Designing an antibody against a cyclovirus Rep endonuclease domain

The target is the endonuclease domain of the replication-associated protein (Rep) of Human associated cyclovirus 1, a CRESS-DNA virus. The site spans several strands, a helix and neighbouring loops.

Target sequence: NSTVRRFCFTWNNYTELNYALCQEFIKKYCKYGIVGKELAPTTNTPHLQGFCNLQKPMRFSTIKKRLDNGIHIEKSMGSDTQNQTYCSKSGEFFEAGDP

Starting antibody Fv: VH: QITLKESGPTLVKPTQTLTLTCTFSGFSLSTDLVAVSWIRQPPGKALEWLASIDKDDDKYNNPSLKSRLTVTKDTSKNQVVLTMTNMDPVDTATYYCARIKFFTPRESGMDIWGQGTLVTVSS VL: DIQMTQSPSSLSTSVGDRVTITCRASQDILNKLAWYQQKPGKAPKLLIYAADKLQSGVASRFSGSGSGTDFTFTISSLQPEDVATYFCQQLTVSSSTFGQGTKLEIK

The predicted pose of the binder on its target:
């Protein structure tokens, strides 16, 4: 159960409360963060596509407790700007902080 | 333009340690959105991922081979080195290094492979 | 640990036919699935990444689809040069598992 500072996540079949939770997580814990609403291209499954650059490292298990145990989470390879581009592609998103 | 090439011994005796070097050119394992992986393929069989090392020097090993593998990099020489301990005849395979390219932060593939080197483990 | 089950293990069909190969993951892997072509004595060649995205320089007769656990690779009209073994792969920076492969031959 390693720690991470910069991570990406996908949250399938989200509710508006889940989206609001991501916004609050970003405001509270991130130097920069973004979460976008997307639809899967073939299934039309709604999902959140997010990226967080944390103020301080956090364990993956802690992130899942604060968001949801069912999110797909991984270390981010991209810069803040590359993730900003990726997570904003639908046009409907929330972001906070400086990339 | 972008190349990777495997080098090292082609014959190893059982119990010996194998050291393979991947020498690459045309990209940077310190600044580009890439990682380098080692993969092996026994003759006529499926590909098996061994280990990866990314631009941030994070290292990942196949858990089925866990303590046998060490991967390191020397970015000044454009090299990635795999060490595999306690070789056995069942480890006879073609060993490849490959670049993992991140097309976006979430989407990747092994887009360039070395030619491979056959390593035979025999008495 | 993620298992990738590929089917069929071999396939023999005619030039011009549509070819379909499937790959099943033991757990949800989103779209983190690539397809490779390997000819005898050669390294694999990336065809499809992110389940459905065509690699640069790859012929448009190749395509992929699926997400989650079930994935499909398609050759719309088989050509003689497509005789090869095809592999699916689950891939993240931290982990990779290949399918067993599908050997494709022409009748």
């Amino acid at each position: 159960n390693s720690t991470v500072r910069r991570f990406c996540f996908t949250w399938n079949n989200y509710t508006e409360l889940n989206y609001a939770l991501c916004q609050e997580f970003i405001k509270k814990y991130c130097k920069y963060g973004i979460v976008g609403k997307e639809l899967a291209p073939t299934t039309n499954t709604p999902h959140l596509q997010g990226f967080c650059n944390l103020q301080k490292p956090m364990r993956f298990s802690t992130i899942k407790k604060r968001l949801d145990n069912g999110i797909h989470i991984e270390k981010s390879m991209g810069s803040d700007t590359q993730n900003q581009t990726y997570c904003s592609k639908s046009g409907e998103f929330f972001e906070a902080g400086d990339p | 333009q972008i190349t990777l090439k495997e080098s090292g011994p082609t014959l190893v005796k059982p119990t010996q340690t194998l050291t393979l070097t991947c020498t690459f050119s045309g990209f940077s394992l310190s600044t580009d959105l890439v990682a380098v992986s080692w993969i092996r393929q026994p003759p006529g069989k499926a590909l098996e991922w061994l280990a990866s090392i990314d631009k941030d020097d994070d290292k990942y090993n196949n858990p089925s081979l866990k303590s046998r593998l060490t991967v390191t990099k020397d970015t000044s020489k454009n090299q990635v080195v795999l060490t595999m301990t306690n070789m056995d005849p069942v480890d006879t395979a073609t060993y490849y290094c490959a670049r993992i390219k991140f097309f976006t932060p979430r989407e990747s593939g092994m887009d360039i492979w070395g030619q491979g080197t056959l390593v035979t483990v025999s008495s | 640990d993620i298992q990738m089950t590929q089917s069929p293990s071999s396939l023999s069909t005619s030039v011009g036919d549509r070819v379909t190969i499937t790959c099943r993951a033991s757990q949800d892997i989103l779209n983190k699935l690539a397809w490779y072509q390997q000819k005898p004595g050669k390294a694999p060649k990336l065809l499809i990444y992110a389940a459905d995205k065509l690699q640069s320089g790859v012929a448009s007769r190749f395509s992929g689809s699926g997400s989650g656990t079930d994935f499909t690779f398609t050759i719309s009209s088989l050509q003689p040069e497509d005789v090869a073994t095809y592999f699916c792969q689950q891939l993240t920076v931290s982990s990779s598992t290949f399918g067993q492969g599908t050997k494709l031959e022409i009748k």

Numbering runs sequentially along each chain. Antibody residues are labelled heavy or light, and unlabelled residues belong to the target. Every structure and binding outcome here comes from computation rather than experiment. Each trial mutates the reference, the best design so far, and its mutations are kept only if the result replaces that reference.

Trial 1 makes heavy F102I in CDR-H3, where the phenylalanine rests against target Met77. The mutation is predicted to be severely damaging. Isoleucine still touches Met77, but a flat aromatic ring probably suits the methionine's polarizable sulfur better than a short, branched chain does.

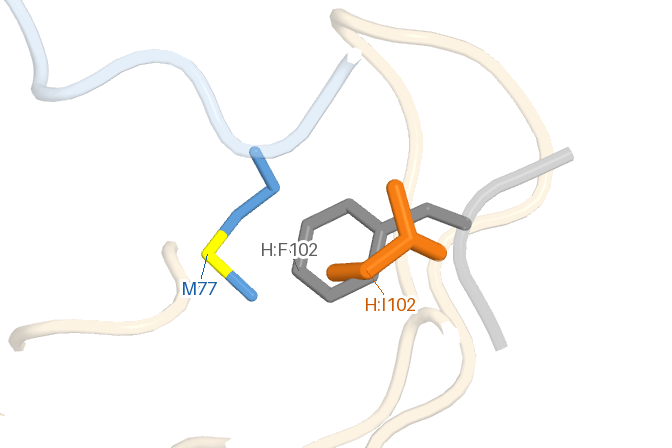
Heavy F102I beside target Met77, with the old side chain in gray, the new one in orange and the target in blue. These views use one predicted model apiece and draw its polar contacts as dashes; the description keeps to bonds found in a majority of the models.

Trial 2 makes heavy F102Y/R106F. Heavy Phe102 touches Met77, while heavy Arg106 lies against Cys8 and Tyr86, forms a salt bridge with Glu74, and hydrogen-bonds to Thr10, Gln49 and the Phe9 backbone. The pair comes out ahead in the prediction and becomes the reference. The tyrosine stays on Met77, and the new phenylalanine sits among Cys8, Gln49, Tyr86 and Cys87. Heavy Glu107 gains a hydrogen bond to Tyr86, as does the light Val93 backbone to Glu74. Aromatic packing may outweigh the arginine's polar bonds, though neither mutation can be credited alone.

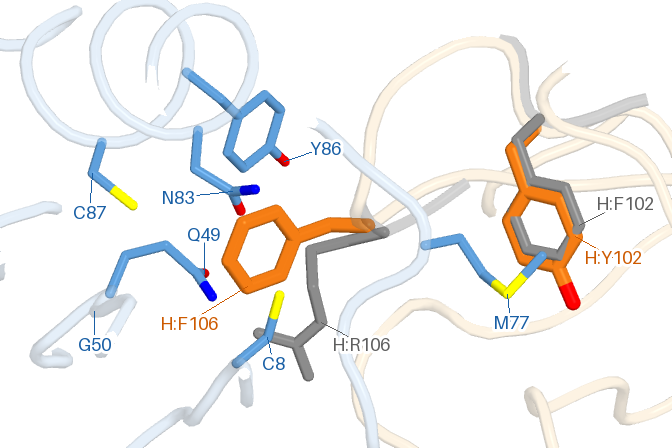
Heavy F102Y/R106F with target Cys8, Gln49, Met77, Tyr86 and Cys87.

Trial 3 combines heavy L33G with light L30I. The heavy leucine contacts Met77 and Gly78, and the light one Thr10 and His72. This design is slightly more likely to bind, by the model, and both mutations carry forward. Isoleucine keeps the same partners, while glycine forms a backbone-to-backbone hydrogen bond with Met77 that may offset the lost packing.

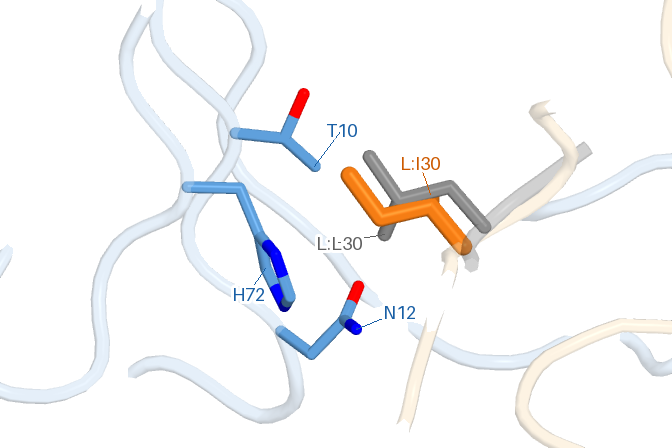
Light L30I with target Thr10, Asn12 and His72.

Trial 4 makes heavy D56A/E107M, replacing an aspartate paired with Lys75 and a glutamate hydrogen-bonded to Tyr86. The result is expected to be a much weaker binder. Both new side chains only graze those partners, so the loss of either polar interaction, or both, is the likely cause.

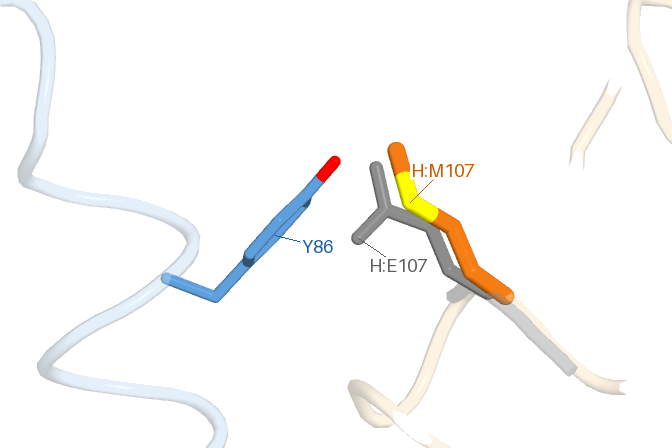
Heavy E107M beside target Tyr86.

Trial 5 pairs heavy G33L with light S94Q. The glycine bonds to the Met77 backbone, and the serine has no lasting target contact. The pair is predicted to diminish binding. Leucine now leans on Met77 and glutamine on Glu74, but the backbone bond disappears. The contacts do not reveal which mutation is responsible.

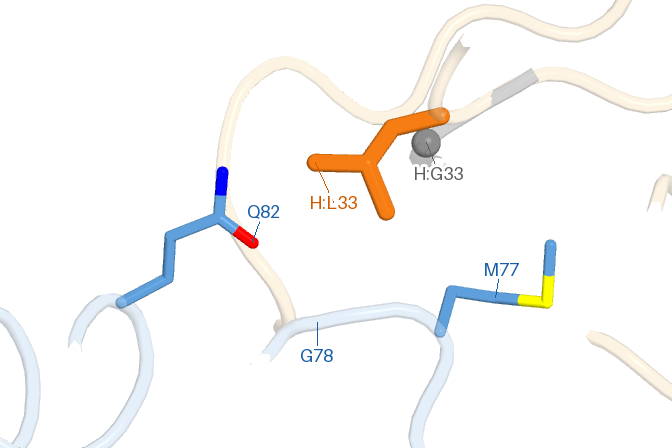
Heavy G33L with target Met77, Gly78 and Gln82.

Trial 6 introduces heavy P105Y and light V93R. The proline fits against Gly78, Gln82 and Asn83, while the valine touches Glu74 and Met77 and bonds to Glu74 through its backbone. The design comes out far behind in the prediction. The model cannot place it reliably on the target, so its contacts are unknown. One or both larger side chains may crowd the interface.

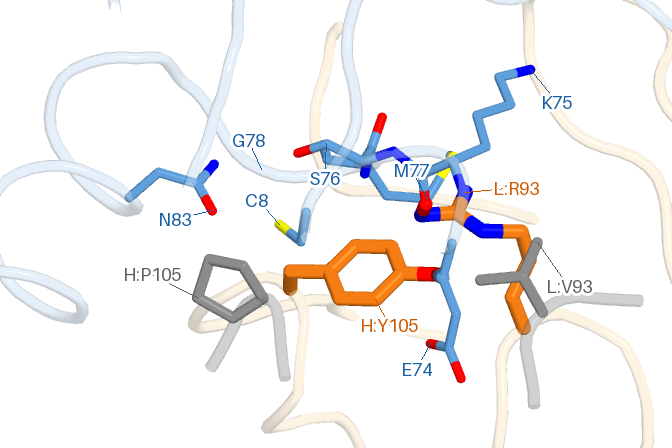
Heavy P105Y and light V93R with target Glu74, Met77, Gly78 and Asn83.

Trial 7 restores two starting residues through heavy F106R and light I30L. The phenylalanine contacts Cys8, Gln49, Tyr86 and Cys87, and the isoleucine Thr10 and His72. By the model, this design is less likely to bind. Arginine hydrogen-bonds to Gln49, Asn83 and the Gly50 backbone but misses Cys87, and heavy Glu107 lets go of Tyr86. The new bonds may not repay the cost of burying a charge, although the light mutation could also contribute.

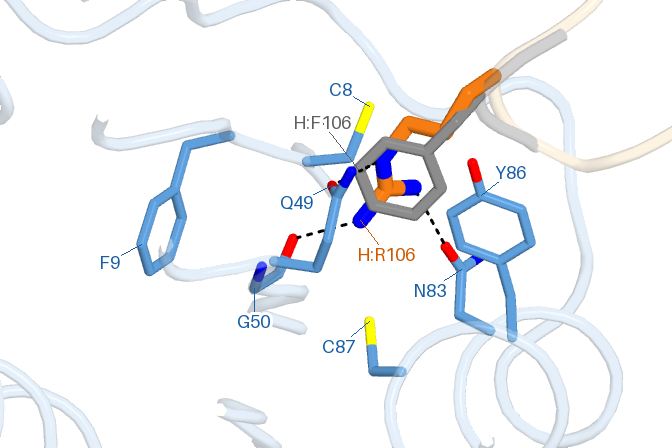
Heavy F106R with target Cys8, Gln49, Gly50, Asn83, Tyr86 and Cys87.

Trial 8 makes heavy Y102W, enlarging the ring that lies on Met77. It is predicted to boost binding slightly, and the tryptophan joins the reference. Met77 remains its only partner, and the broader ring probably covers the methionine more fully.

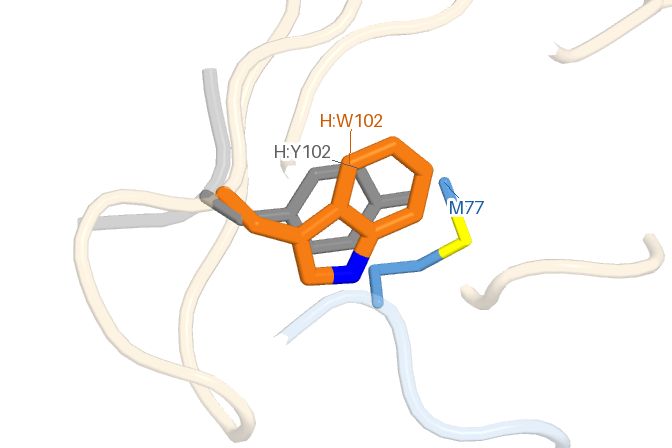
Heavy Y102W beside target Met77.

Trial 9 makes heavy D58E/Y60W in CDR-H2. The aspartate forms a salt bridge with Lys75, which the tyrosine only brushes. The pair is predicted to be highly damaging. Glutamate preserves the bridge and tryptophan hardly reaches Lys75. Heavy Pro105 shifts from Gly78 to Tyr86, but the contacts do not readily explain so large a loss.

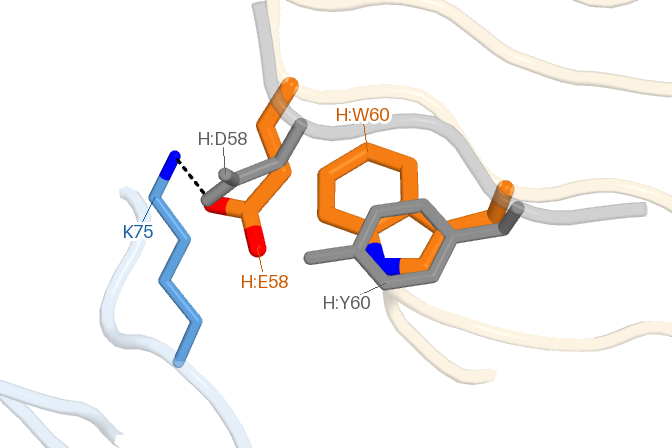
Heavy D58E/Y60W around target Lys75.

Trial 10 makes heavy G33F at the glycine bonded to the Met77 backbone. The mutation is predicted to be tolerated, with essentially no change, and the reference keeps glycine. Phenylalanine gives up the bond but lies across Met77, Gly78 and Ser79, apparently an even trade.

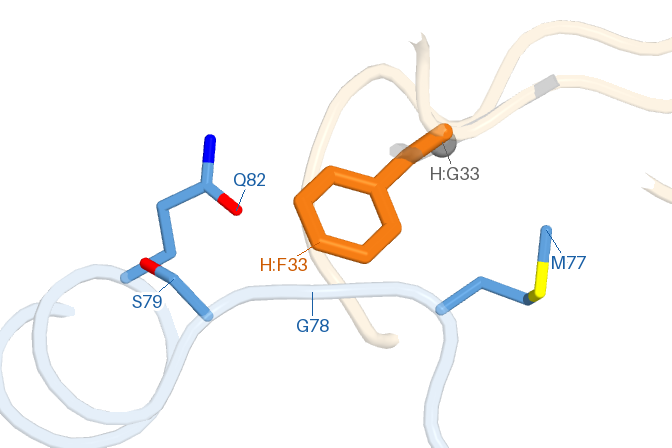
Heavy G33F with target Met77, Gly78, Ser79 and Gln82.

Trial 11 combines heavy E107W with light V93Q. The glutamate bonds to Tyr86, and the valine sits against Glu74 and Met77, its backbone bonded to Glu74. A much weaker binder is expected. Tryptophan keeps a hydrogen bond to Tyr86 but loses the packing there, while glutamine touches Lys75 and Met77 and leaves Glu74. Either loss could matter.

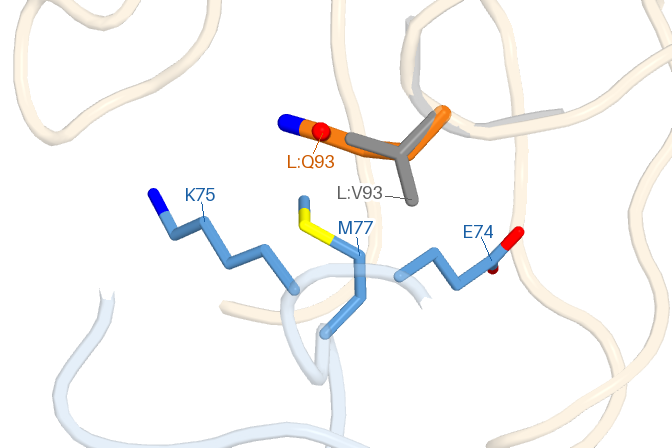
Light V93Q with target Glu74, Lys75 and Met77.

Trial 12 makes heavy K55Y/T104S. The lysine has no persistent partner, and the threonine rests on Tyr86. In the prediction, the pair falls far behind. Tyrosine reaches Met77 and serine stays on Tyr86, but light Val93 loses Met77 and heavy Pro105 loses Gly78. The added ring may disturb the existing fit, or the threonine's methyl group may be missed.

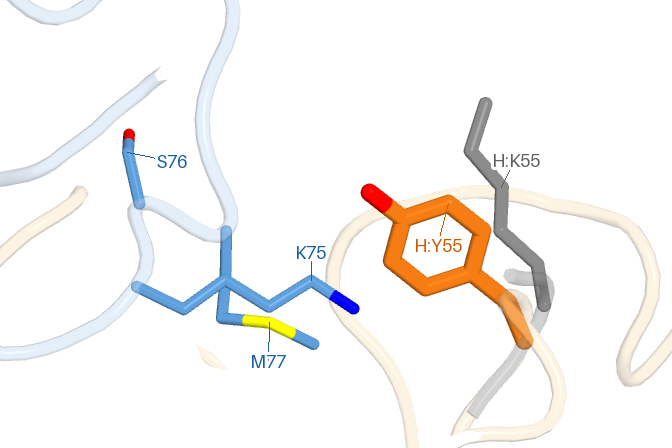
Heavy K55Y with target Lys75, Ser76 and Met77.

Trial 13 makes light I30P in CDR-L1, where isoleucine touches Thr10 and His72. It is predicted to diminish binding slightly. Proline keeps both contacts, but light Asp28 no longer rests on His72, perhaps because the proline ring constrains the loop.

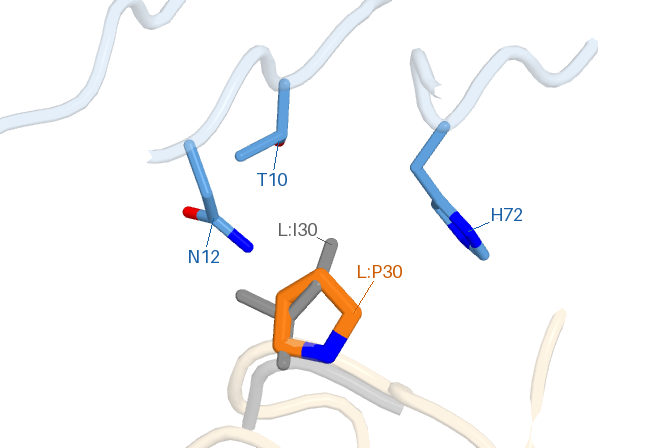
Light I30P with target Thr10, Asn12 and His72.

Trial 14 makes heavy F106Q, changing only the ring set among Cys8, Gln49, Tyr86 and Cys87. The variant is less likely to bind, by the model. Glutamine touches Cys8 and Tyr86 and hydrogen-bonds to Gln49, but loses Cys87. This suggests that filling the pocket with a nonpolar ring is worth more than a polar bond inside it.

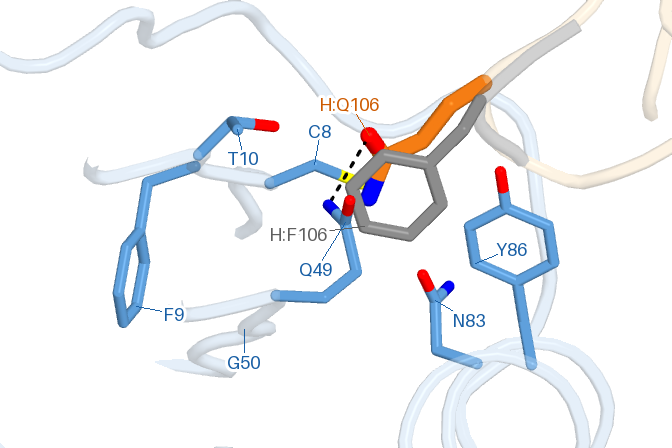
Heavy F106Q with target Cys8, Gln49 and Tyr86.

Trial 15 makes heavy D32F/D56G. The first aspartate only skims Met77, while the second forms a salt bridge with Lys75. The result is expected to be a weaker binder. Phenylalanine finds Arg6, Gly78 and Ser79, but glycine leaves the target untouched. The lost bridge plausibly outweighs the added packing.

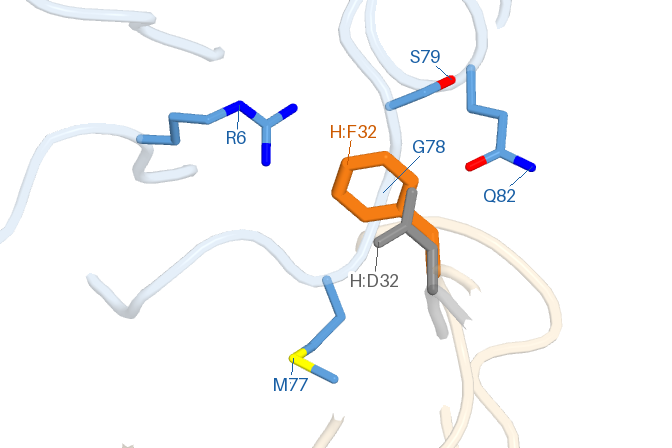
Heavy D32F with target Arg6, Met77, Gly78 and Ser79.

Trial 16 makes heavy W102F/T104S, trimming the side chains on Met77 and Tyr86, respectively. The pair comes out behind in the prediction. Both contacts survive, though heavy Pro105 loses Gly78. The smaller side chains probably bury less surface, but their effects cannot be separated.

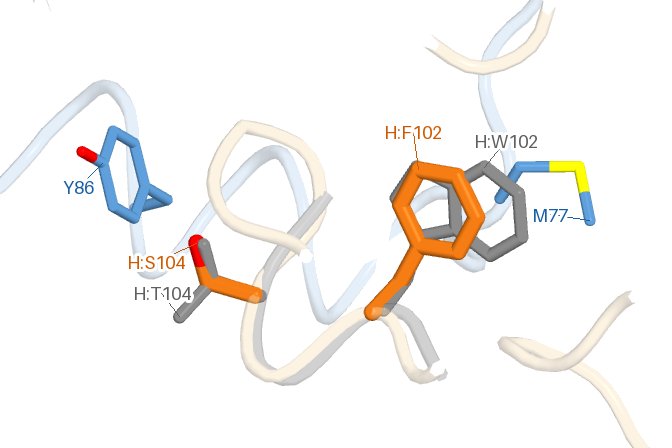
Heavy W102F/T104S with target Met77 and Tyr86.

Trial 17 makes heavy G33L/P105L. The glycine bonds to the Met77 backbone, and the proline meets Gly78, Gln82 and Asn83. Together they are predicted to diminish binding sharply. The leucines touch the same partners, but the backbone bond goes, as do hydrogen bonds from heavy Glu107 to Tyr86, light Asp28 to Asn12 and light Val93 to Glu74. Proline may hold CDR-H3 in a shape that supports the wider interface, although it is never changed alone.

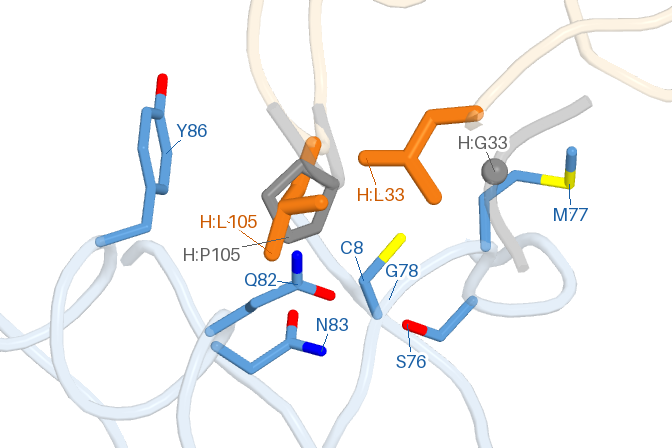
Heavy G33L/P105L with target Met77, Gly78, Gln82 and Asn83.

The best design overall is the reference from trial 8, carrying heavy L33G/F102W/R106F and light L30I. It is expected to be a much stronger binder than the starting antibody, and its interface is modelled with confidence.

Final sequence: VH: QITLKESGPTLVKPTQTLTLTCTFSGFSLSTDGVAVSWIRQPPGKALEWLASIDKDDDKYNNPSLKSRLTVTKDTSKNQVVLTMTNMDPVDTATYYCARIKWFTPFESGMDIWGQGTLVTVSS VL: DIQMTQSPSSLSTSVGDRVTITCRASQDIINKLAWYQQKPGKAPKLLIYAADKLQSGVASRFSGSGSGTDFTFTISSLQPEDVATYFCQQLTVSSSTFGQGTKLEIK

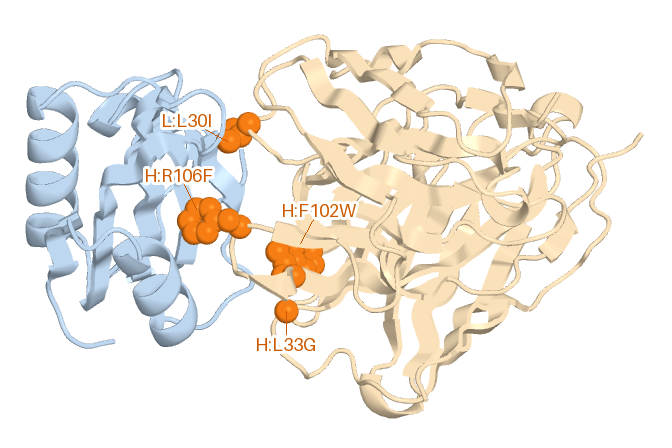
The whole final complex, with the target in pale blue, the antibody in pale orange and the side chains that differ from the start as orange spheres.

The predictions favor two aromatic residues in CDR-H3, each supported by single mutations. Heavy position 102 prefers a broad ring against Met77, with tryptophan slightly ahead of tyrosine and isoleucine far behind phenylalanine. Heavy position 106 prefers phenylalanine to glutamine, and probably to arginine, in the pocket of Cys8, Gln49, Tyr86 and Cys87. Outside that loop, heavy position 33 accepts glycine or phenylalanine, and light position 30 slightly favors isoleucine over proline against Thr10 and His72.

With less certainty, since the evidence comes from contacts and paired mutations, the predictions also favor keeping heavy Asp54, Asp56 and Asp58 around Lys75, heavy Glu107 on Tyr86, light Lys32 on Glu74 and light Asp28 on Asn12. The compact heavy Thr104, heavy Pro105 and light Val93 complete the fit. The modelled results argue against enlarging that proline or valine, and against giving up a salt bridge to Lys75 in exchange for extra packing elsewhere.